Mutating a minibinder against a DinB family protein

The target was a DinB family protein from a Leptospiraceae bacterium.

Target sequence: MINVILLGHGRLTEYGAKLIADLSEEQMIAEPAPNMNHPAWVFSHLNAYLPIFQQLMKGEAFDDPKDHPFGMQSSPQSDRSIYPSKSEILETYTEGNKAAAELLKSLGVEALQKPVQLERWKTTMPDSGSALGYLMLAHHGTHLGQISAWRRALGLPSV

Starting binder sequence: SEESEEELLELREELILEFLLALFEFGEQNKEIKDMEEFERLVLNFYWDNFYEFEEMIEELEEEQ

The two are predicted to dock like this:
Amino acid sequence: MINVILLGHGRLTEYGAKLIADLSEEQMIAEPAPNMNHPAWVFSHLNAYLPIFQQLMKGEAFDDPKDHPFGMQSSPQSDRSIYPSKSEILETYTEGNKAAAELLKSLGVEALQKPVQLERWKTTMPDSGSALGYLMLAHHGTHLGQISAWRRALGLPSV
Amino acid sequence: SEESEEELLELREELILEFLLALFEFGEQNKEIKDMEEFERLVLNFYWDNFYEFEEMIEELEEEQ
Repeated sequence: MINVILLGHGRLTEYGAKLIADLSEEQMIAEPAPNMNHPAWVFSHLNAYLPIFQQLMKGEAFDDPKDHPFGMQSSPQSDRSIYPSKSEILETYTEGNKAAAELLKSLGVEALQKPVQLERWKTTMPDSGSALGYLMLAHHGTHLGQISAWRRALGLPSV
Repeated sequence: SEESEEELLELREELILEFLLALFEFGEQNKEIKDMEEFERLVLNFYWDNFYEFEEMIEELEEEQ
């Protein structure tokens, strides 16, 4: 489990950075089709989970991510000013995911054996390993897939 | 042997990358979202439905050495 998460998450993080590297500030909120999540929202949404990765590894309580301003109850907005700059988003994404991977490697398999302190997750993700696997691999990877499709809809080259 | 161990590590990496590709393609196929809570629920179900098959393939690979 730990090696799957470390390898998979590392590969996704590298790819995620490439997906937005060539974008202008204006392109970060571009809407090439209805109901597509744009990069400013997607990466701000992913970044909202970064503190939670470390709290899960330590068995600590955390604020429910659905209540975060960029959580799953939020939606992409056309107002660029509500989002950090591209460089801030990318730096947070890169450094935060690197820090999470380093902490997981440092703590080892015990970091995946903590109880999850969020009640609504206990049925589906009762331990930190199940929550981190879902968040660092599936939630992360499927959102990057949405950005790959968004790039294609905007007419940008593959990464 | 050391060469056999390196081959197993490379094959494991390939299986992990194929699993990540499946998750990525699921995101591409679900590019238009009207209800984010429902999308995240679908992603969780897709992840768990595919996880046991992926884990079995990793175990079979490691048993063949």

All structures and binding outcomes described here were computed, and none was measured in an experiment.

The first candidate, L23I, was predicted to engage the target about as strongly as the parent sequence, the best design so far. Binder Leu23, in the first helix, lay against target Leu137 and Ala138. Isoleucine kept both contacts and also reached target Gly141 and Thr142, but binder Phe26 lost touch with Thr142, and binder Glu40 lost its hydrogen bond to target His45. Gains and losses may have cancelled, and leucine was retained.

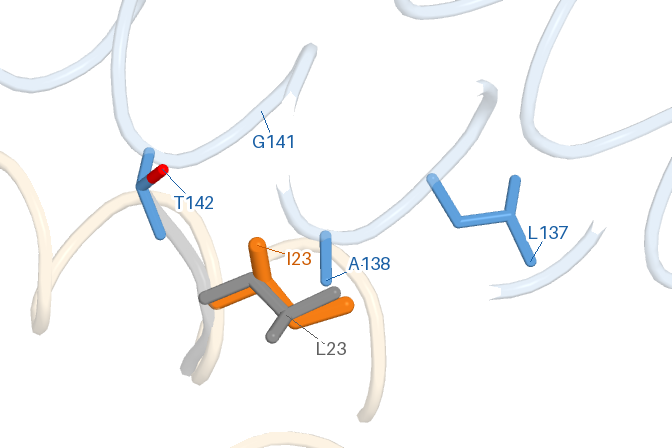
L23I beside target Leu137, Ala138, Gly141 and Thr142, with the old side chain gray, the new one orange and target residues blue. Dashes in these pictures mark polar contacts in a single prediction; the description keeps to bonds found in a majority of the models.

According to the structural model, E13Y greatly decreased binding. Binder Glu13 had rested against target Leu7, whereas the tyrosine variant could not be placed reliably on the target. The bulky ring or the loss of charge might have been responsible, but the contacts did not settle this. The mutation was discarded.

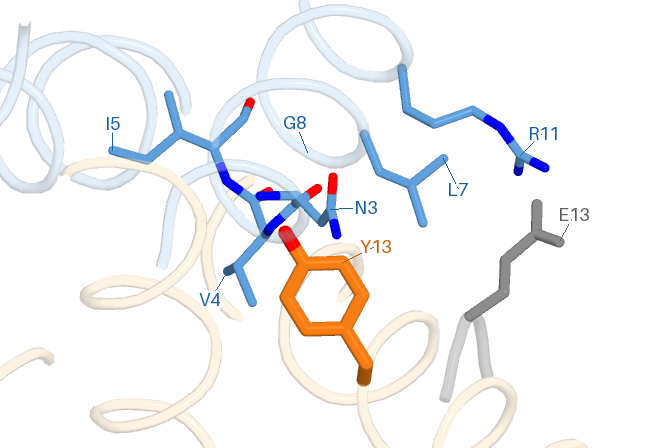
E13Y laid onto the parent's pose, near target Val4, Leu7, Gly8 and Arg11.

The prediction for I16K placed it below the parent sequence. Binder Ile16 had nestled against target Val4 and Leu7, and with lysine the model found no dependable binding arrangement. A charged group was probably a poor match for these nonpolar neighbours, and isoleucine stayed.

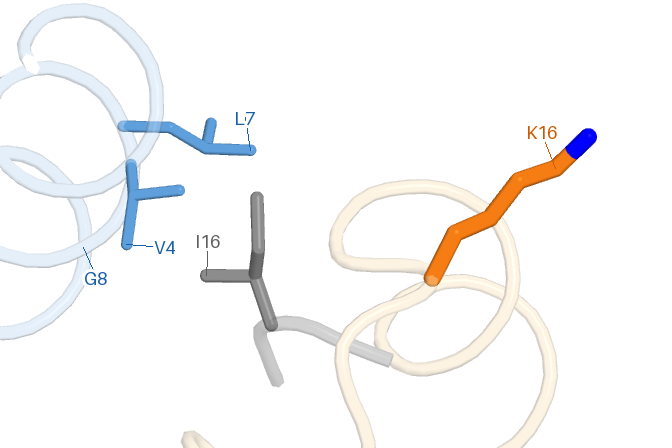
I16K overlaid on the parent's pose, with target Val4, Leu7 and Gly8.

With E28T, predicted binding weakened sharply. Binder Glu28, late in the first helix, had contacted target Gly145 and Ser148 and formed a hydrogen bond to the serine. The variant's position on the target was uncertain. Threonine can also form hydrogen bonds, but it is shorter, uncharged and less favorable in a helix, any of which could have mattered. Glutamate was kept.

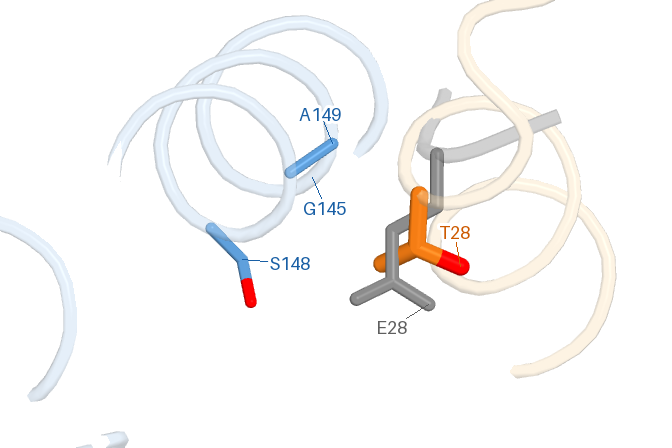
E28T with target Gly145, Ser148 and Ala149.

With E40Y, computed binding came out far weaker than for the parent sequence. Binder Glu40, in the second helix, had made hydrogen bonds to target His45 and His139, a backbone hydrogen bond to Tyr134 and a contact with Met72. No trustworthy complex emerged for tyrosine, whose large neutral ring presumably could not stand in for a carboxylate beside the histidines. The candidate was rejected.

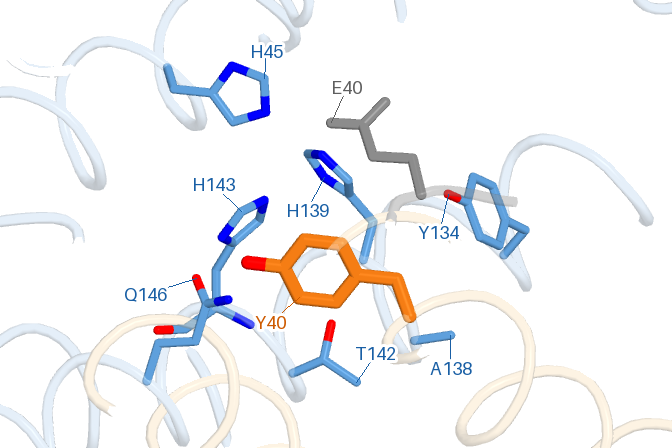
E40Y laid onto the parent's pose, among target His45, Tyr134, His139 and His143.

What F51M produced in the model was essentially unaltered binding. Binder Phe51 had touched target Met1, and methionine did the same, suggesting that a flexible nonpolar chain could replace the ring here. Binder Glu40 lost its hydrogen bond to target His139 at no evident cost. The parent sequence remained unchanged.

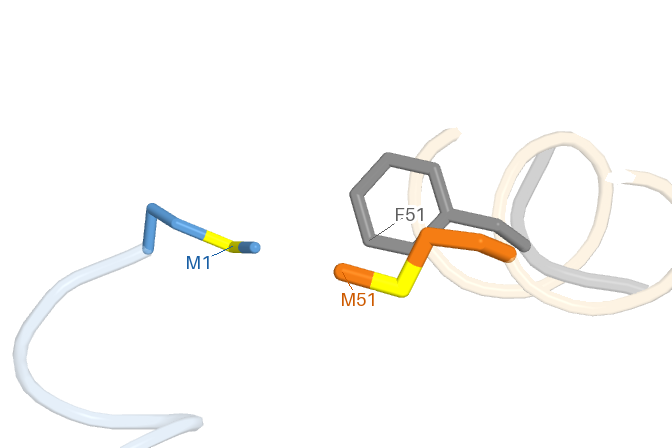
F51M next to target Met1.

The F54N variant was predicted to engage the target much less strongly than the parent sequence did. Binder Phe54 had leaned on target Val4, and the asparagine variant had no well-defined placement. A small polar amide probably could not supply the same hydrophobic cover, and it may also have destabilized the helix. Phenylalanine was retained.

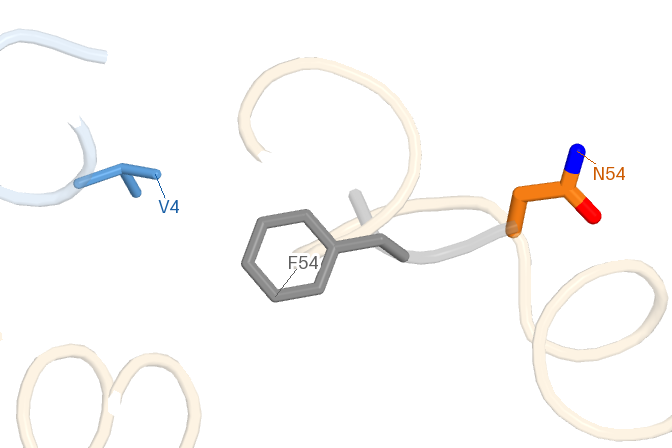
F54N superimposed on the parent's pose, beside target Val4.

According to the structural model, G27L decreased binding severely. Binder Gly27 had only grazed target Thr142, Gly145 and Gln146, but light contact need not mean spare room. Glycine has no side chain and lets helices approach closely, so leucine may have obstructed that approach. The model gave no reliable complex in which to check this, and glycine stayed.

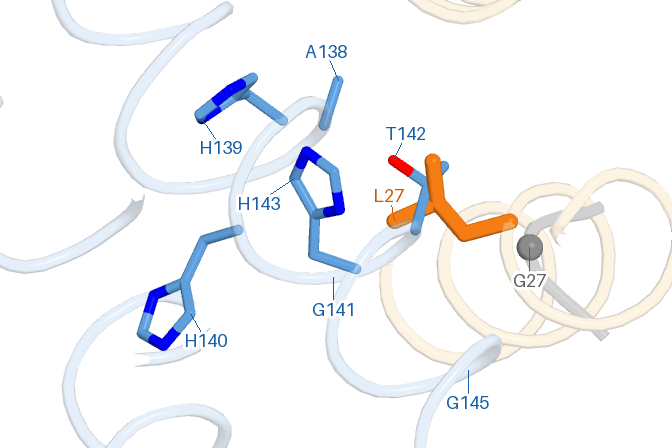
G27L laid onto the parent's pose, near target Gly141, Thr142 and Gly145.

The prediction for L44Y placed it above the parent sequence. Binder Leu44, in the second helix, had sat against target Thr124 and Tyr134. Tyrosine preserved those contacts, extended to target Met125 and formed a hydrogen bond to the backbone of Thr124. Elsewhere, binder Lys34 gained a contact with target Asn35. Loops often leave backbone groups available for bonding, so a ring tipped with a hydroxyl plausibly suited the target loop carrying Thr124 and Met125. L44Y was carried forward in the new parent sequence.

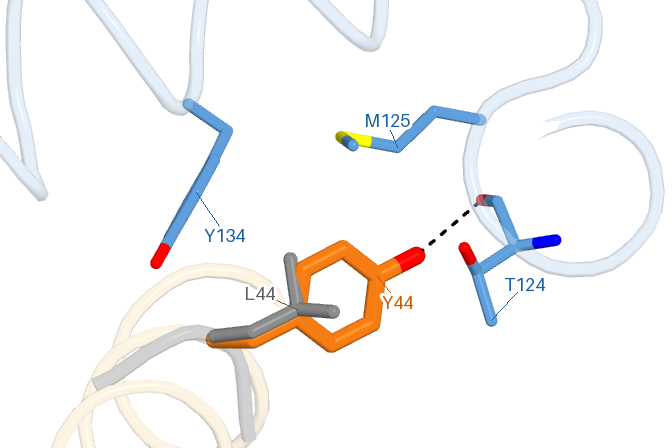
L44Y with target Thr124, Met125 and Tyr134.

With E40L, modelled binding weakened greatly. In this parent, binder Glu40 touched target Met72 and His139 and kept its backbone hydrogen bond to Tyr134, although the bonds to the histidines were absent. Leucine left the binder without a credible placement, which suggested that nonpolar packing alone could not satisfy this site. The mutation was dropped.

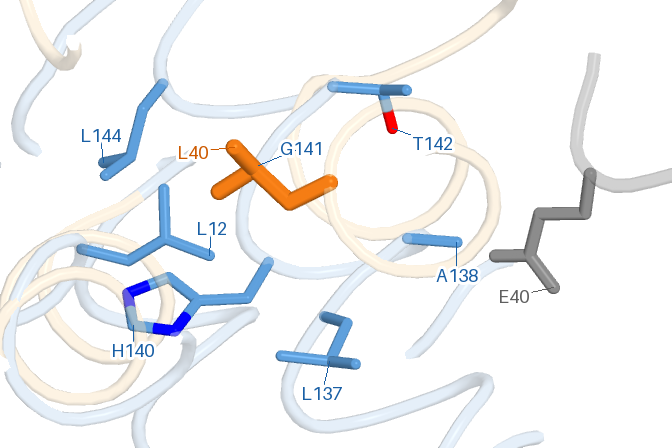
E40L overlaid on the parent's pose, with target Leu137, Ala138, His140 and Thr142.

With M36N, predicted binding came out far stronger than for the parent sequence. Binder Met36, near the start of the second helix, had lain against target Trp41 and Met72. Asparagine kept both contacts and added a hydrogen bond to target Asn37. In the binder's loop, Glu32 gained a contact with the target's own Met36, while Lys34 parted from target Asn35. The short amide probably helped by offering a polar partner that methionine could not, without sacrificing the packing. The parent sequence now carried M36N/L44Y.

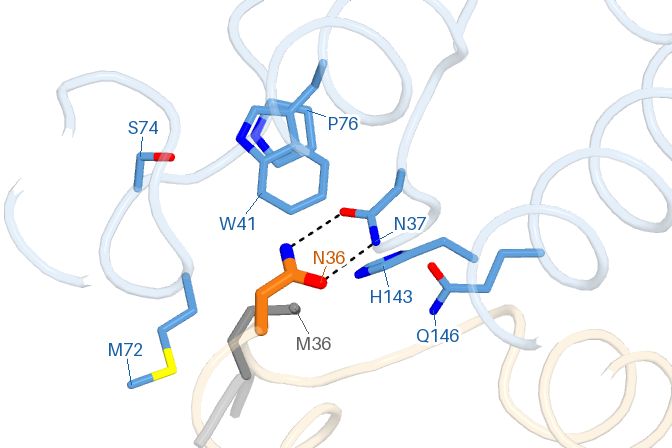
M36N among target Asn37, Trp41, Met72 and Gln146.

What L20A produced was little change in computed binding. Binder Leu20 had contacted target Gly8 and Leu12, whereas alanine scarcely reached Leu12. Binder Leu17 now met target Leu7 and binder Glu37 met target Gln73, but binder Glu28 lost target Ala149. Binder Asn36 exchanged its bond to target Asn37 and its packing against Met72 for a hydrogen bond to the Met72 backbone. These adjustments may have offset the smaller side chain. L20A was not adopted.

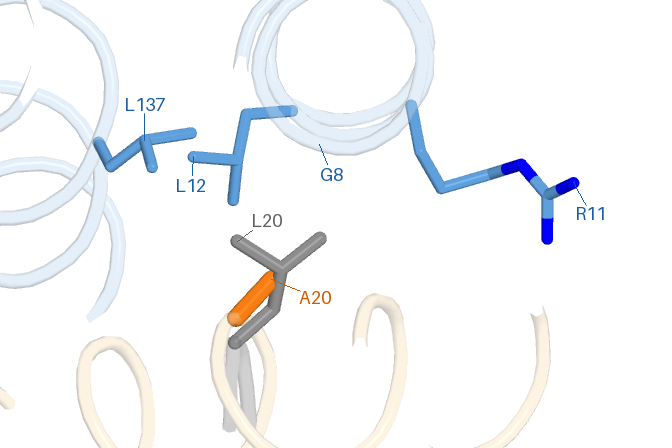
L20A with target Gly8, Arg11, Leu12 and Leu137.

The E37Q variant was expected to engage the target about as strongly as the parent sequence did. Like binder Glu37, glutamine touched target Met72 and shared a backbone-to-backbone hydrogen bond with it. Binder Leu20 also picked up target Leu137. The charge at position 37 appeared dispensable, but removing it brought no advantage, and the parent stood.

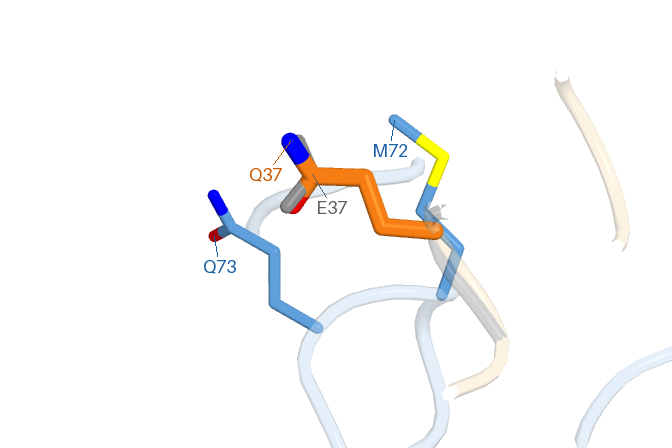
E37Q beside target Met72 and Gln73.

According to the structural model, E40Q greatly decreased binding. In the current parent, binder Glu40 again formed hydrogen bonds to target His45 and His139, alongside its contacts with Met72 and Tyr134. Glutamine has nearly the same size and shape, yet it gave no convincing complex. Together with the tyrosine and leucine results, this pointed to a need for the negatively charged carboxylate itself. Glutamate was retained.

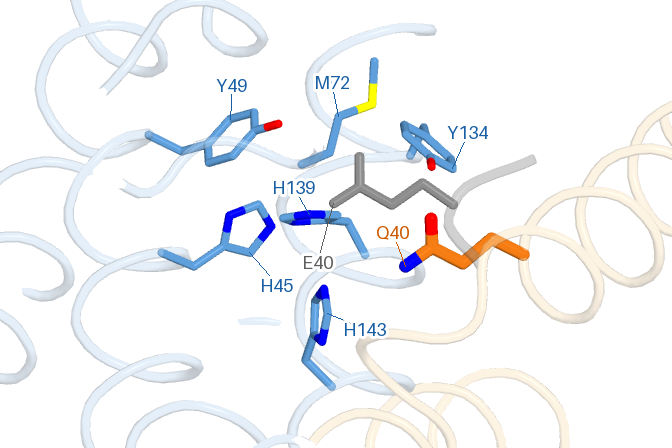
E40Q laid onto the parent's pose, among target His45, Met72, His139 and His143.

The prediction for I16L placed it below the parent sequence. Binder Ile16 had contacted target Val4 and Leu7, whereas leucine contacted Leu7 and Gly8. Trading valine for glycine probably buried less nonpolar surface. Since lysine had also fared worse, the position seemed to depend on shape as well as hydrophobicity, and isoleucine was kept.

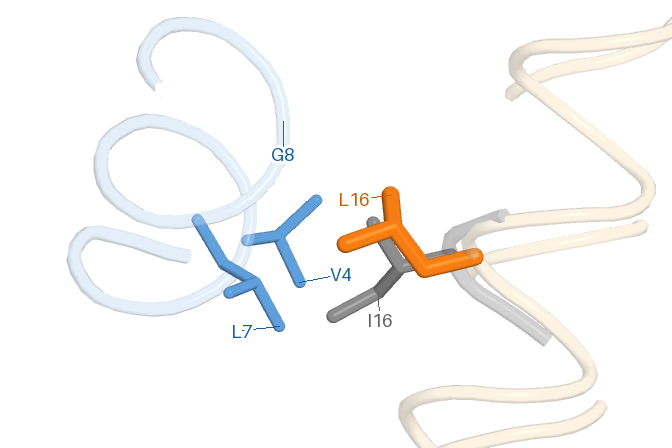
I16L with target Val4, Leu7 and Gly8.

With L17F, predicted binding held roughly steady. Binder Leu17 had rested on target Arg11, while phenylalanine only brushed it. The larger ring found no new partner, and loosening the old contact cost little, suggesting a minor role for this position. The mutation was not carried forward.

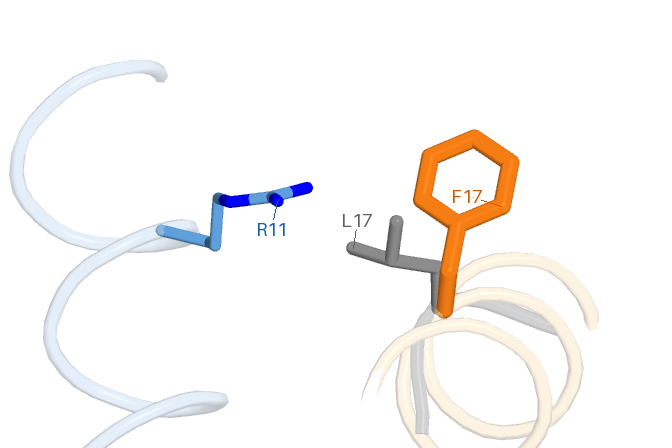
L17F next to target Arg11.

With K31A, modelled binding came out about equal to that of the parent sequence. Lys31, in the binder's loop, had touched target Met36 and Ala149, and alanine met target Gln146 instead. Binder Glu37 and Trp48 gained contacts with target Gln73 and Met125, respectively, and binder Tyr44 gained a hydrogen bond to target Thr124. Meanwhile, binder Glu28 lost target Ala149, and binder Glu40 lost its backbone bond to target Tyr134. The changes apparently balanced, and lysine stayed.

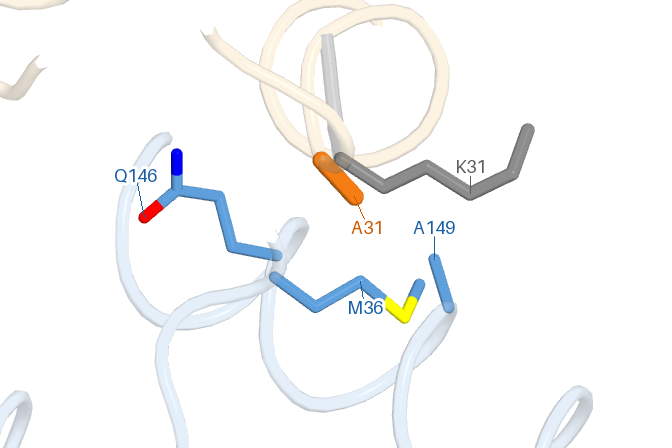
K31A with target Met36, Gln146 and Ala149.

What E37Y produced in the model was nearly unaltered binding. Tyrosine kept the packing and backbone hydrogen bond that binder Glu37 had made with target Met72. Binder Leu20 reached target Leu137, and binder Tyr44 gained a hydrogen bond to target Thr124. Binder Glu40 gained one to target His143 but lost its backbone bond to Tyr134. As with glutamine, the tolerance at position 37 probably reflected an interaction made mainly through the backbone. The parent was retained.

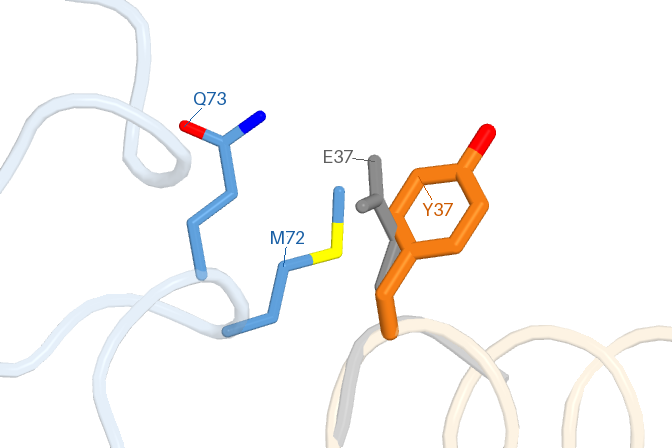
E37Y beside target Met72 and Gln73.

The E40L variant, this time made in the M36N/L44Y background, was predicted to engage the target far less strongly than the parent sequence did. Leucine could not reproduce the hydrogen bonds from binder Glu40 to target His45 and His139, and again no reliable complex was found. The gain from binder Asn36 evidently could not compensate, and the candidate was discarded.

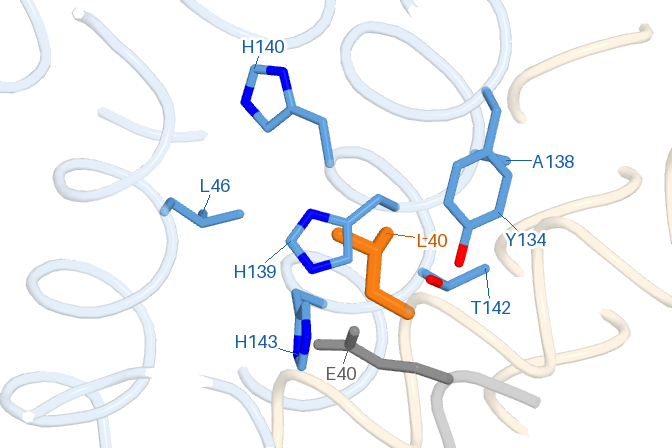
E40L superimposed on the parent's pose, near target Tyr134, His139, Thr142 and His143.

The best design overall was M36N/L44Y. It had a confidently modelled interface and was predicted to bind far better than the starting design.

Final binder sequence: SEESEEELLELREELILEFLLALFEFGEQNKEIKDNEEFERLVYNFYWDNFYEFEEMIEELEEEQ

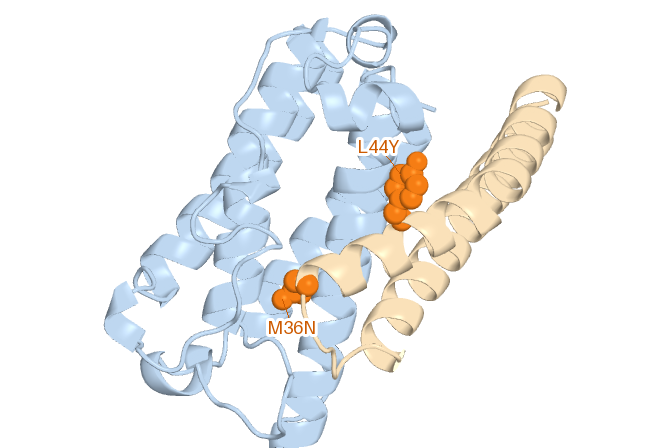
The final complex, with the target pale blue, the binder pale orange and the side chains changed by M36N/L44Y as orange spheres.

The predictions favored a binder that combined precise polar contacts with fitted hydrophobic packing. On the second helix, they called for glutamate at position 40 facing target His45 and His139, asparagine at 36 beside target Asn37, Trp41 and Met72, and tyrosine at 44 reaching target Thr124 and Met125. Binder Ile16 and Phe54 supplied nonpolar cover around target Val4. On the first helix, the predictions also favored keeping Glu13 beside target Leu7, the tiny Gly27, and Glu28, which in the final model bonded to target Ser148 and formed a salt bridge with Arg152. Binder Phe24, Phe39 and Tyr47 also lay against the target's helices, although their importance was not tested.

Binder positions 17, 20, 23, 31, 37 and 51 accepted the substitutions tried without clear gain or loss. The changes to avoid, according to the predictions, were replacing Glu40 even with glutamine, adding bulk at 13 or 27, shortening Glu28 to threonine, putting polar side chains at 16 or 54, and altering the branching of Ile16.